The target is anhydro-N-acetylmuramic acid kinase from Bacteroidota, and the sequence used may be just one domain of it. Its binding site combines helices, strands and loops, with aromatic side chains lying among charged and polar ones.

Target sequence: MKIILETDRLYLRELNIQDSEVFYNLNLNPNVIRYTGNSAFKNIEEAKQFLLNYQDYKLNGFGRWAVIEKENEEFLGWCGLKYDKGKNETDIGFRFFEEQWNKGYATESAKACVEYGFEKLNLKTIIGRAMKNNIASIKVLEKIGLQFVNEFDFDEANIGLIYKIENNKAFT

The starting binder is a 66-residue minibinder with three helices: MSELRKKLKKFERRLKSQGSSNPEYYEELIEEFKKALEEYEKTGKLNAGVMERILTAFNWFLYMNN

The two are predicted to dock like this:
Amino acid sequence: MKIILETDRLYLRELNIQDSEVFYNLNLNPNVIRYTGNSAFKNIEEAKQFLLNYQDYKLNGFGRWAVIEKENEEFLGWCGLKYDKGKNETDIGFRFFEEQWNKGYATESAKACVEYGFEKLNLKTIIGRAMKNNIASIKVLEKIGLQFVNEFDFDEANIGLIYKIENNKAFT
Amino acid sequence: MSELRKKLKKFERRLKSQGSSNPEYYEELIEEFKKALEEYEKTGKLNAGVMERILTAFNWFLYMNN
């Protein structure tokens, strides 16, 4: 097991197929996926196949990571960075079990991921996107230092917001 | 507009706003989706296996997005 980064309460590691059941359960709750546009997995086997085919770590050296609570080894959700090759942009994203909301875990993990992206990956800019009505996600983006840029068409019926943070040390 | 055409439009918009590390794969999936819809509109026949694979891939694209 390789630890990617560590905070006061958390460590982050790559997702793997042993996470299949908990990853299935994370995405089963309609409140968790309310603003993301995806459907729940059909079963644990589909979640396993998704995790087997998640290539971001191999392609980019980073991706969305499992967020683990240090004291009890509990899987809380995922948080991390995703590369968009077409735009040459990297975003911050997160998704947590509903019972783990409002404990500061999203802010704690996302702030650490941004710092990792700037310090270890030498990224110049990190983007955050969320549906406008997803107030909780927008608050996390703001708390970790991202600033509003613009609106965008999220899908046919919904408006999204784009946030950004720049690496002050990467101007050269 | 059919429900499948609405899903194609949503997929195109989500790819445009939140892309991927492998955009060529998803561009090919969009072309397959369009071709399957054209066949359905001409013949009344939809290959359920092909359509399920495409919709599954679109759903998978979304699992790691905000």

All structures and outcomes here come from computed assessments of the interface, not from experiments. Each variant is made from and compared with the reference, meaning the best design so far, beginning with the starting binder. Mutations are always in the binder.

## Glycine at position 21

Problem: What follows from changing Ser21 to Gly in the loop after the first helix?

Solution: The variant scores below the reference. Serine hydrogen-bonds to the target's Asn60 and to the backbone of its Tyr83, whereas glycine only grazes target Tyr83 and Lys85. Losing the hydroxyl and loosening the loop may both contribute.

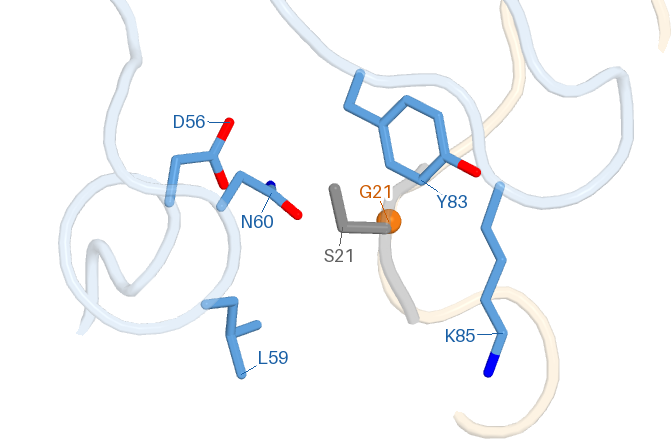
Ser21 to Gly, with the old side chain in gray, the new residue in orange and target residues, including Asn60, Tyr83 and Lys85, in blue. Dashes in these pictures mark polar contacts in a single prediction; the text goes by what most predictions agree on, which may be fewer bonds.

## Positions 1, 20, 52 and 63

Problem: How do Met1 to Arg, Ser20 to Gln, Glu52 to Met and Tyr63 to Lys fare together?

Solution: They score far below the reference. No reliable binding arrangement emerges, so the new contacts are unknown. The mutations remove Glu52's salt bridge to target Lys42 and put a charge where Tyr63 lies against target Phe41 and Phe50, but no single one can be blamed.

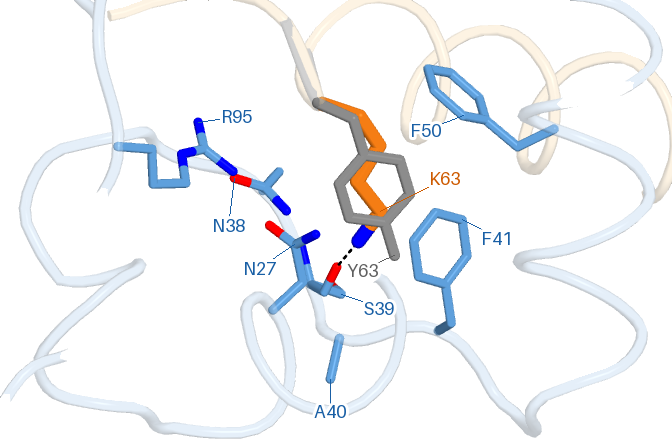
Tyr63 to Lys, with target residues including Asn38, Phe41 and Phe50.

## Valine at position 52

Problem: What does Glu52 to Val do in the third helix?

Solution: It is expected to hurt. Glutamate forms a salt bridge with the target's Lys42, while the short, uncharged valine makes no lasting contact. The lost charge pair is the likely cost.

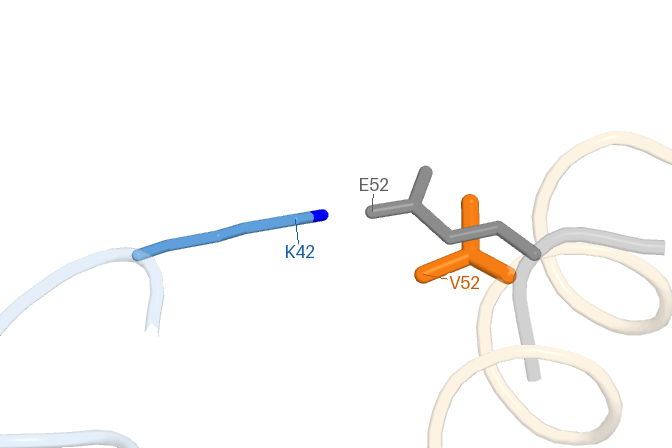
Glu52 to Val, with target Lys42.

## Methionine at position 20

Problem: How does the first loop respond to Ser20 to Met?

Solution: This variant ranks below the reference. Methionine keeps the backbone pairing with target Lys85 and adds a backbone hydrogen bond to target Asp84. Nearby, binder Gly19 loses its bond to target Lys82, and binder Ser21 trades target Asn60 for Asp56. Binder Arg13 also leaves target Glu156. The larger side chain may be shifting a loop that already fits.

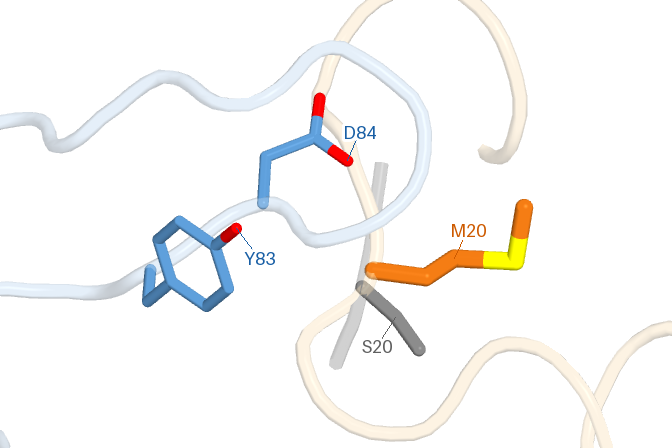
Ser20 to Met, with target Tyr83 and Asp84.

## Tyrosine at position 60

Problem: What happens with Trp60 to Tyr in the third helix?

Solution: The swap is expected to hurt. Tryptophan hydrogen-bonds to target Glu46 and rests against that residue, Gln49, Phe50 and Asn53. Tyrosine bonds to the Glu46 backbone instead and reaches target Phe41, but gives up Gln49 and Asn53. The broader indole ring probably covers this target helix better.

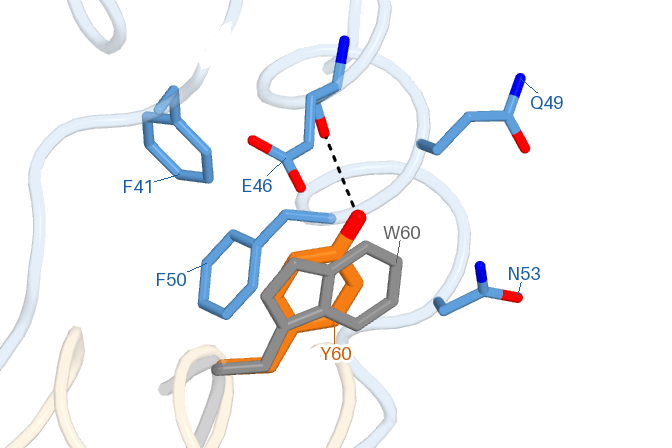
Trp60 to Tyr, with target Phe41, Glu46, Gln49, Phe50 and Asn53.

## Positions 9, 13, 59 and 65

Problem: What comes of combining Lys9 to Val, Arg13 to Lys, Asn59 to Leu and Asn65 to Gln?

Solution: The combination scores far below the reference, and the complex cannot be modelled with confidence. In the reference, Arg13 lies against target Asp155 and Glu156, Asn59 bonds to the backbone of target Ser39, and Asn65 bonds to target Lys82. Leucine cannot make Asn59's side-chain bond, though the mutations' effects cannot be separated.

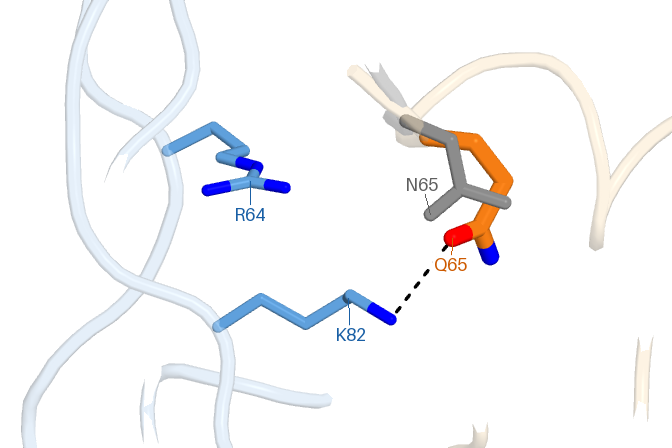
Asn65 to Gln, with target Arg64 and Lys82.

## Tyrosine at position 21

Problem: What is the effect of Ser21 to Tyr in the first loop?

Solution: It is expected to hurt badly. No dependable placement of the binder is found. Serine's small hydroxyl bonds to the target's Tyr83 backbone, and a hydroxyl at the far end of a bulky ring is unlikely to substitute for it.

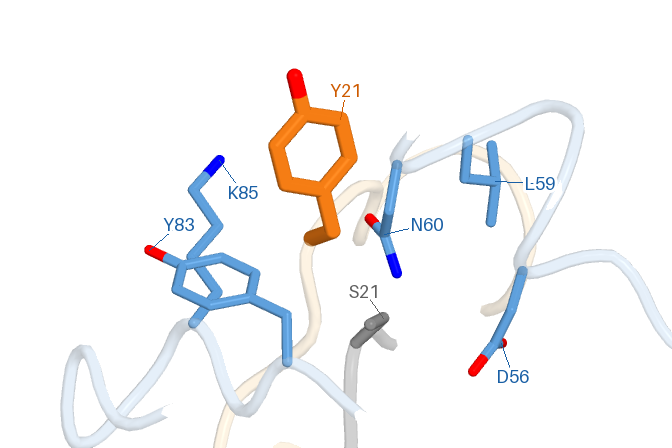
Ser21 to Tyr, with target residues including Leu59, Asn60 and Tyr83.

## Phenylalanine at position 21

Problem: And what about Ser21 to Phe?

Solution: Phenylalanine scores below the reference. Its ring settles against target Leu59, Asn60 and Tyr83, but serine's hydrogen bonds disappear, and binder Pro23 loses touch with target Lys85. Small gains elsewhere do not compensate. Together with glycine and tyrosine, this suggests that the position needs a small hydrogen-bonding side chain.

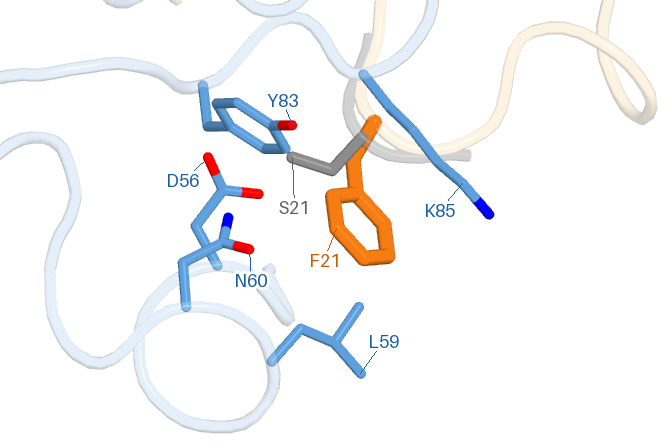
Ser21 to Phe, with target residues including Leu59, Asn60, Tyr83 and Lys85.

## Positions 6, 19, 52 and 66

Problem: Where do Lys6 to Arg, Gly19 to Ala, Glu52 to Ile and Asn66 to His leave the design?

Solution: They leave it far below the reference, without a trustworthy model of the complex. Isoleucine cannot keep the salt bridge to target Lys42. Also at stake are Gly19's backbone bond to target Lys82 and Asn66's bonds to the backbone of target Phe94 and Arg129. Which matters most is unresolved.

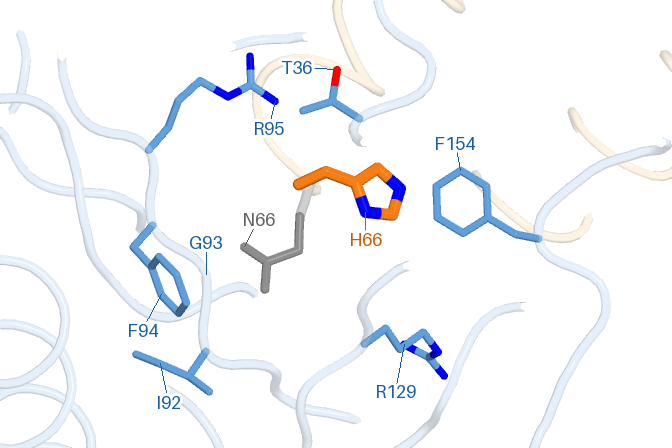
Asn66 to His, with target residues including Phe94, Arg95 and Arg129.

## Alanine at position 63

Problem: What does Tyr63 to Ala do near the end of the third helix?

Solution: The variant scores above the reference and replaces it. Tyrosine touches target Asn27, Asn38, Ser39, Phe41 and Phe50 and hydrogen-bonds to the backbone from Ser39 to Phe41. Alanine retains only the Phe50 contact and a backbone bond to target Arg95. These losses do not explain the gain, although the ring may have been crowded or alanine may steady the helix.

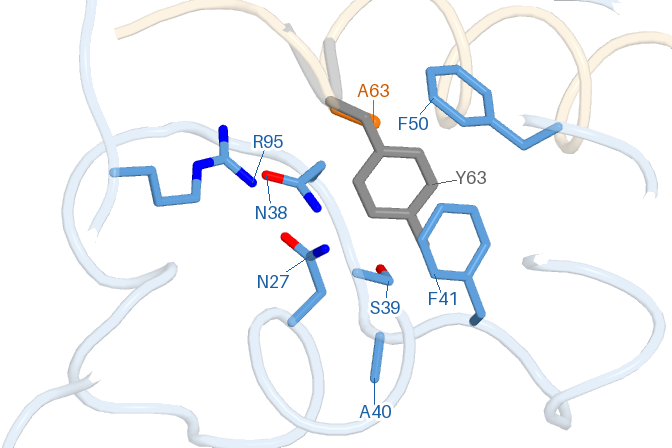
Tyr63 to Ala, with target residues including Ser39, Phe41, Phe50 and Arg95.

## Glutamate at position 18

Problem: With Ala63 in place, how does Gln18 to Glu fare at the end of the first helix?

Solution: It is expected to hurt. Glutamate keeps glutamine's backbone bond to target Lys82, but loses contact with target Arg129 and forms no salt bridge. Binder Arg13 also loses its salt bridge to target Asp153 and its contact with Asp155. In this setting, the new charge apparently earns nothing to offset those losses.

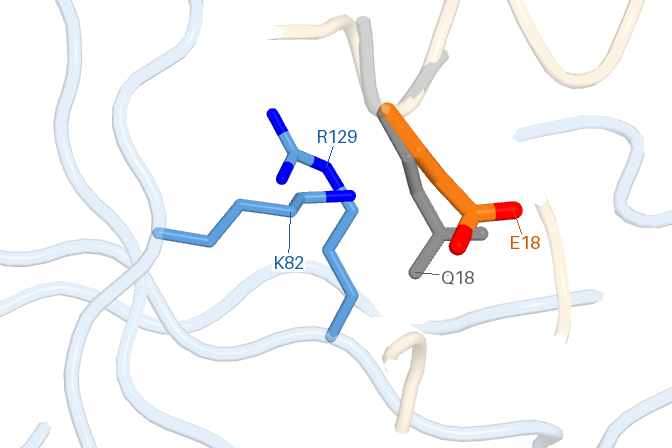
Gln18 to Glu, with target Lys82 and Arg129.

## Positions 47, 60, 65 and 66

Problem: What results from Asn47 to Asp, Trp60 to Asp, Asn65 to Ser and Asn66 to Gln?

Solution: The set scores far below the reference. Position 47 stays clear of the target, Ser65 preserves the bonds to target Lys82 and Arg95, and Gln66 exchanges target Arg129 for Ser137. Asp60 keeps only target Phe50 from tryptophan's broad footprint and brings a negative charge near target Glu46. That makes it the likeliest cause, though it is not tested alone.

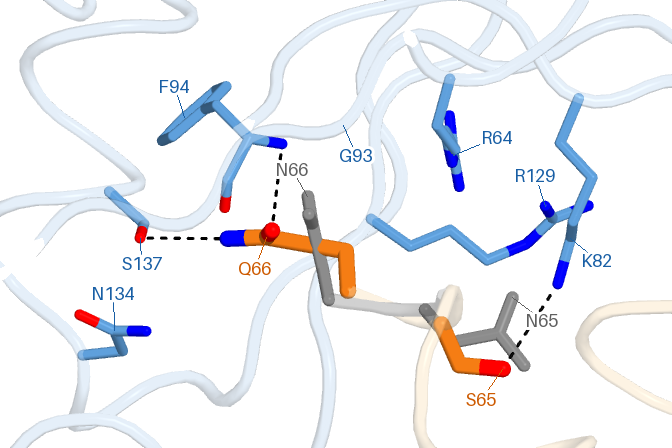
Asn66 to Gln and Asn65 to Ser, with target residues including Lys82, Phe94, Arg129 and Ser137.

## Positions 10, 17, 64 and 65

Problem: How do Lys10 to Arg, Ser17 to Asn, Met64 to Phe and Asn65 to Ser perform together?

Solution: This variant scores above the reference, and all four mutations carry forward. Phe64 occupies methionine's pocket among target Phe23, Phe50, Tyr54, Arg64 and Trp78, and also reaches Leu15. Asn17 adds hydrogen bonds to the backbone of target Asp153 and Phe154. Ser65 keeps asparagine's bonds, while Arg10 only brushes target Asp155 and Glu156.

Elsewhere, binder Arg13 gains a salt bridge to target Glu156, and binder Gln18 bonds to target Asp91. A fuller pocket and extra hydrogen bonds are plausible reasons, but the credit belongs to the group.

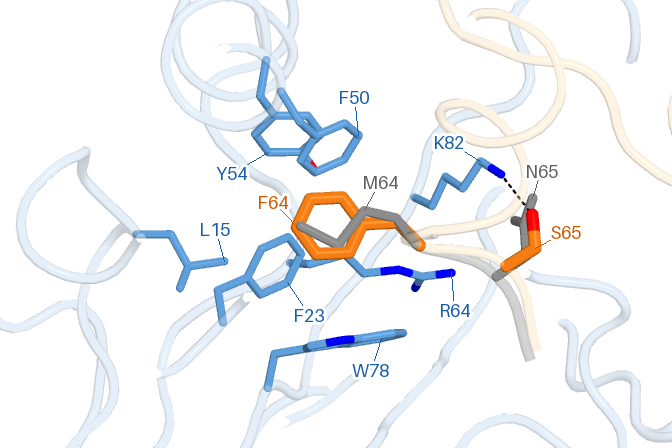
Met64 to Phe and Asn65 to Ser, with target residues including Leu15, Phe23, Phe50, Trp78 and Lys82.

## Position 18 revisited

Problem: What does Gln18 to Glu do in this new reference?

Solution: Here it is expected to help, and the variant becomes the reference. Glutamine's hydrogen bond to target Asp91 gives way to a salt bridge with target Lys82. Binder Gly19 and Ser65 lose bonds to target Asp84 and Lys82, respectively. The same mutation scored below the earlier reference, where no bridge formed, so its value seems to depend on whether its surroundings let the charges pair.

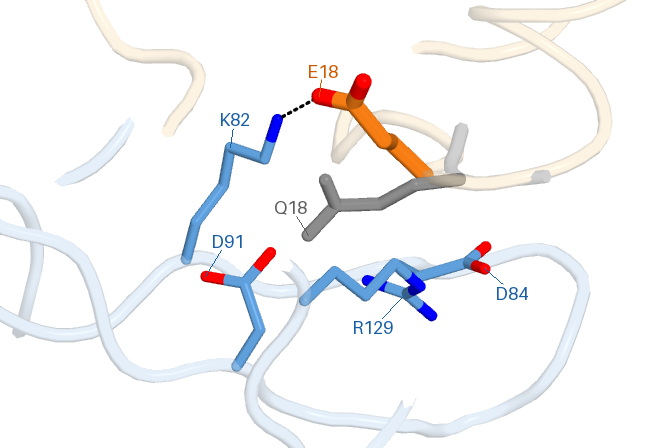
Gln18 to Glu, with target Lys82, Asp84, Asp91 and Arg129.

## Glutamate at position 62

Problem: What follows from Leu62 to Glu in the third helix?

Solution: The result falls below the reference. Like leucine, glutamate lies against target Gly37 and Asn38 and bonds through its backbone to target Arg95. Binder Glu24 gains a salt bridge to target Lys85, but binder Arg13 loses its bridges to target Asp153 and Glu156. Those losses, or an unpaired charge at the interface, may account for the drop.

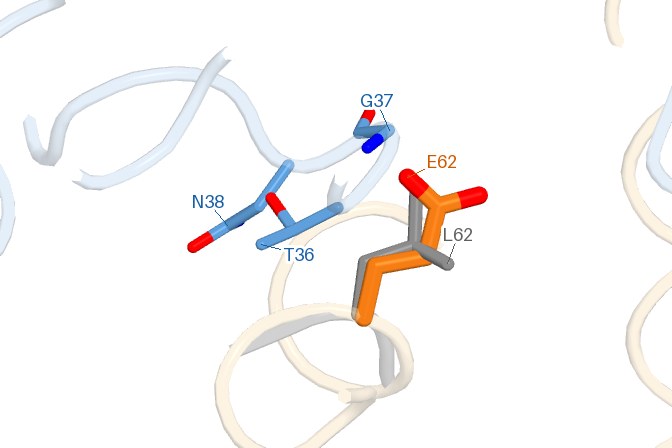
Leu62 to Glu, with target Thr36, Gly37 and Asn38.

## Positions 62, 63, 64 and 66

Problem: What is the combined effect of Leu62 to Tyr, Ala63 to Val, Phe64 to Trp and Asn66 to Asp?

Solution: They are expected to hurt severely, and no convincing complex is obtained. Three neighboring side chains grow at once, including the one in the pocket by target Phe50 and Trp78. Overcrowding is plausible, but the new charge at position 66 could also contribute.

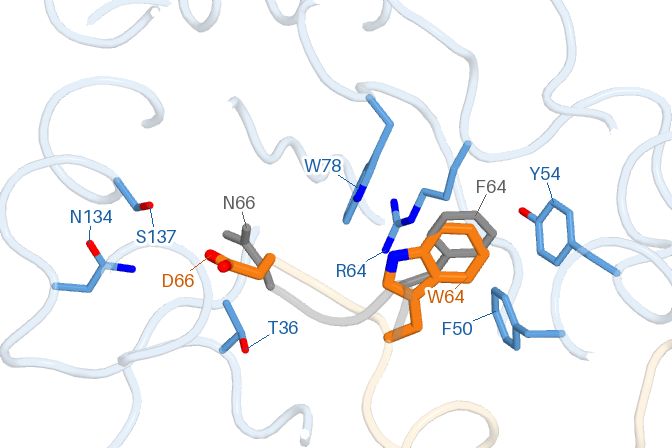
Phe64 to Trp and Asn66 to Asp, with target residues including Phe50, Tyr54, Trp78 and Ser137.

## The resulting design

The best design carries Tyr63 to Ala, Lys10 to Arg, Ser17 to Asn, Met64 to Phe, Asn65 to Ser and Gln18 to Glu. It scores far above the starting binder, and its interface is predicted with confidence.

Final sequence: MSELRKKLKRFERRLKNEGSSNPEYYEELIEEFKKALEEYEKTGKLNAGVMERILTAFNWFLAFSN

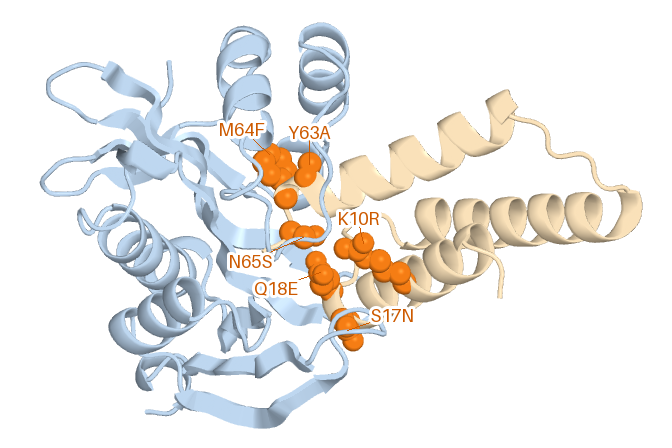
The whole final complex, with the target in pale blue, the binder in pale orange and side chains that differ from the start as orange spheres.

## What this target wants

On the binder's third helix, the predictions favor tryptophan at position 60 against target Glu46 to Asn53, and a hydrophobic side chain at 64 in the aromatic pocket. Phenylalanine is the best design's choice there, though it is never tested alone. They also favor uncharged leucine at 62, small alanine at 63, and glutamate at 52 facing target Lys42.

Along the first helix and its loop, the favored design uses Arg13 against target Asp153 and Glu156, Asn17 to bond with the target backbone, and Glu18 provided it can pair with target Lys82. Serine is preferred at both 20 and 21, where the loop pairs with the target backbone at Lys85 and Tyr83.

The predictions argue against glycine or rings at 21, methionine at 20, a hydrophobic residue at 52, a smaller side chain at 60 and a negative charge at 62. Enlarging positions 62 to 64 together also looks risky, and as Tyr63 suggests, more contact need not mean stronger predicted binding.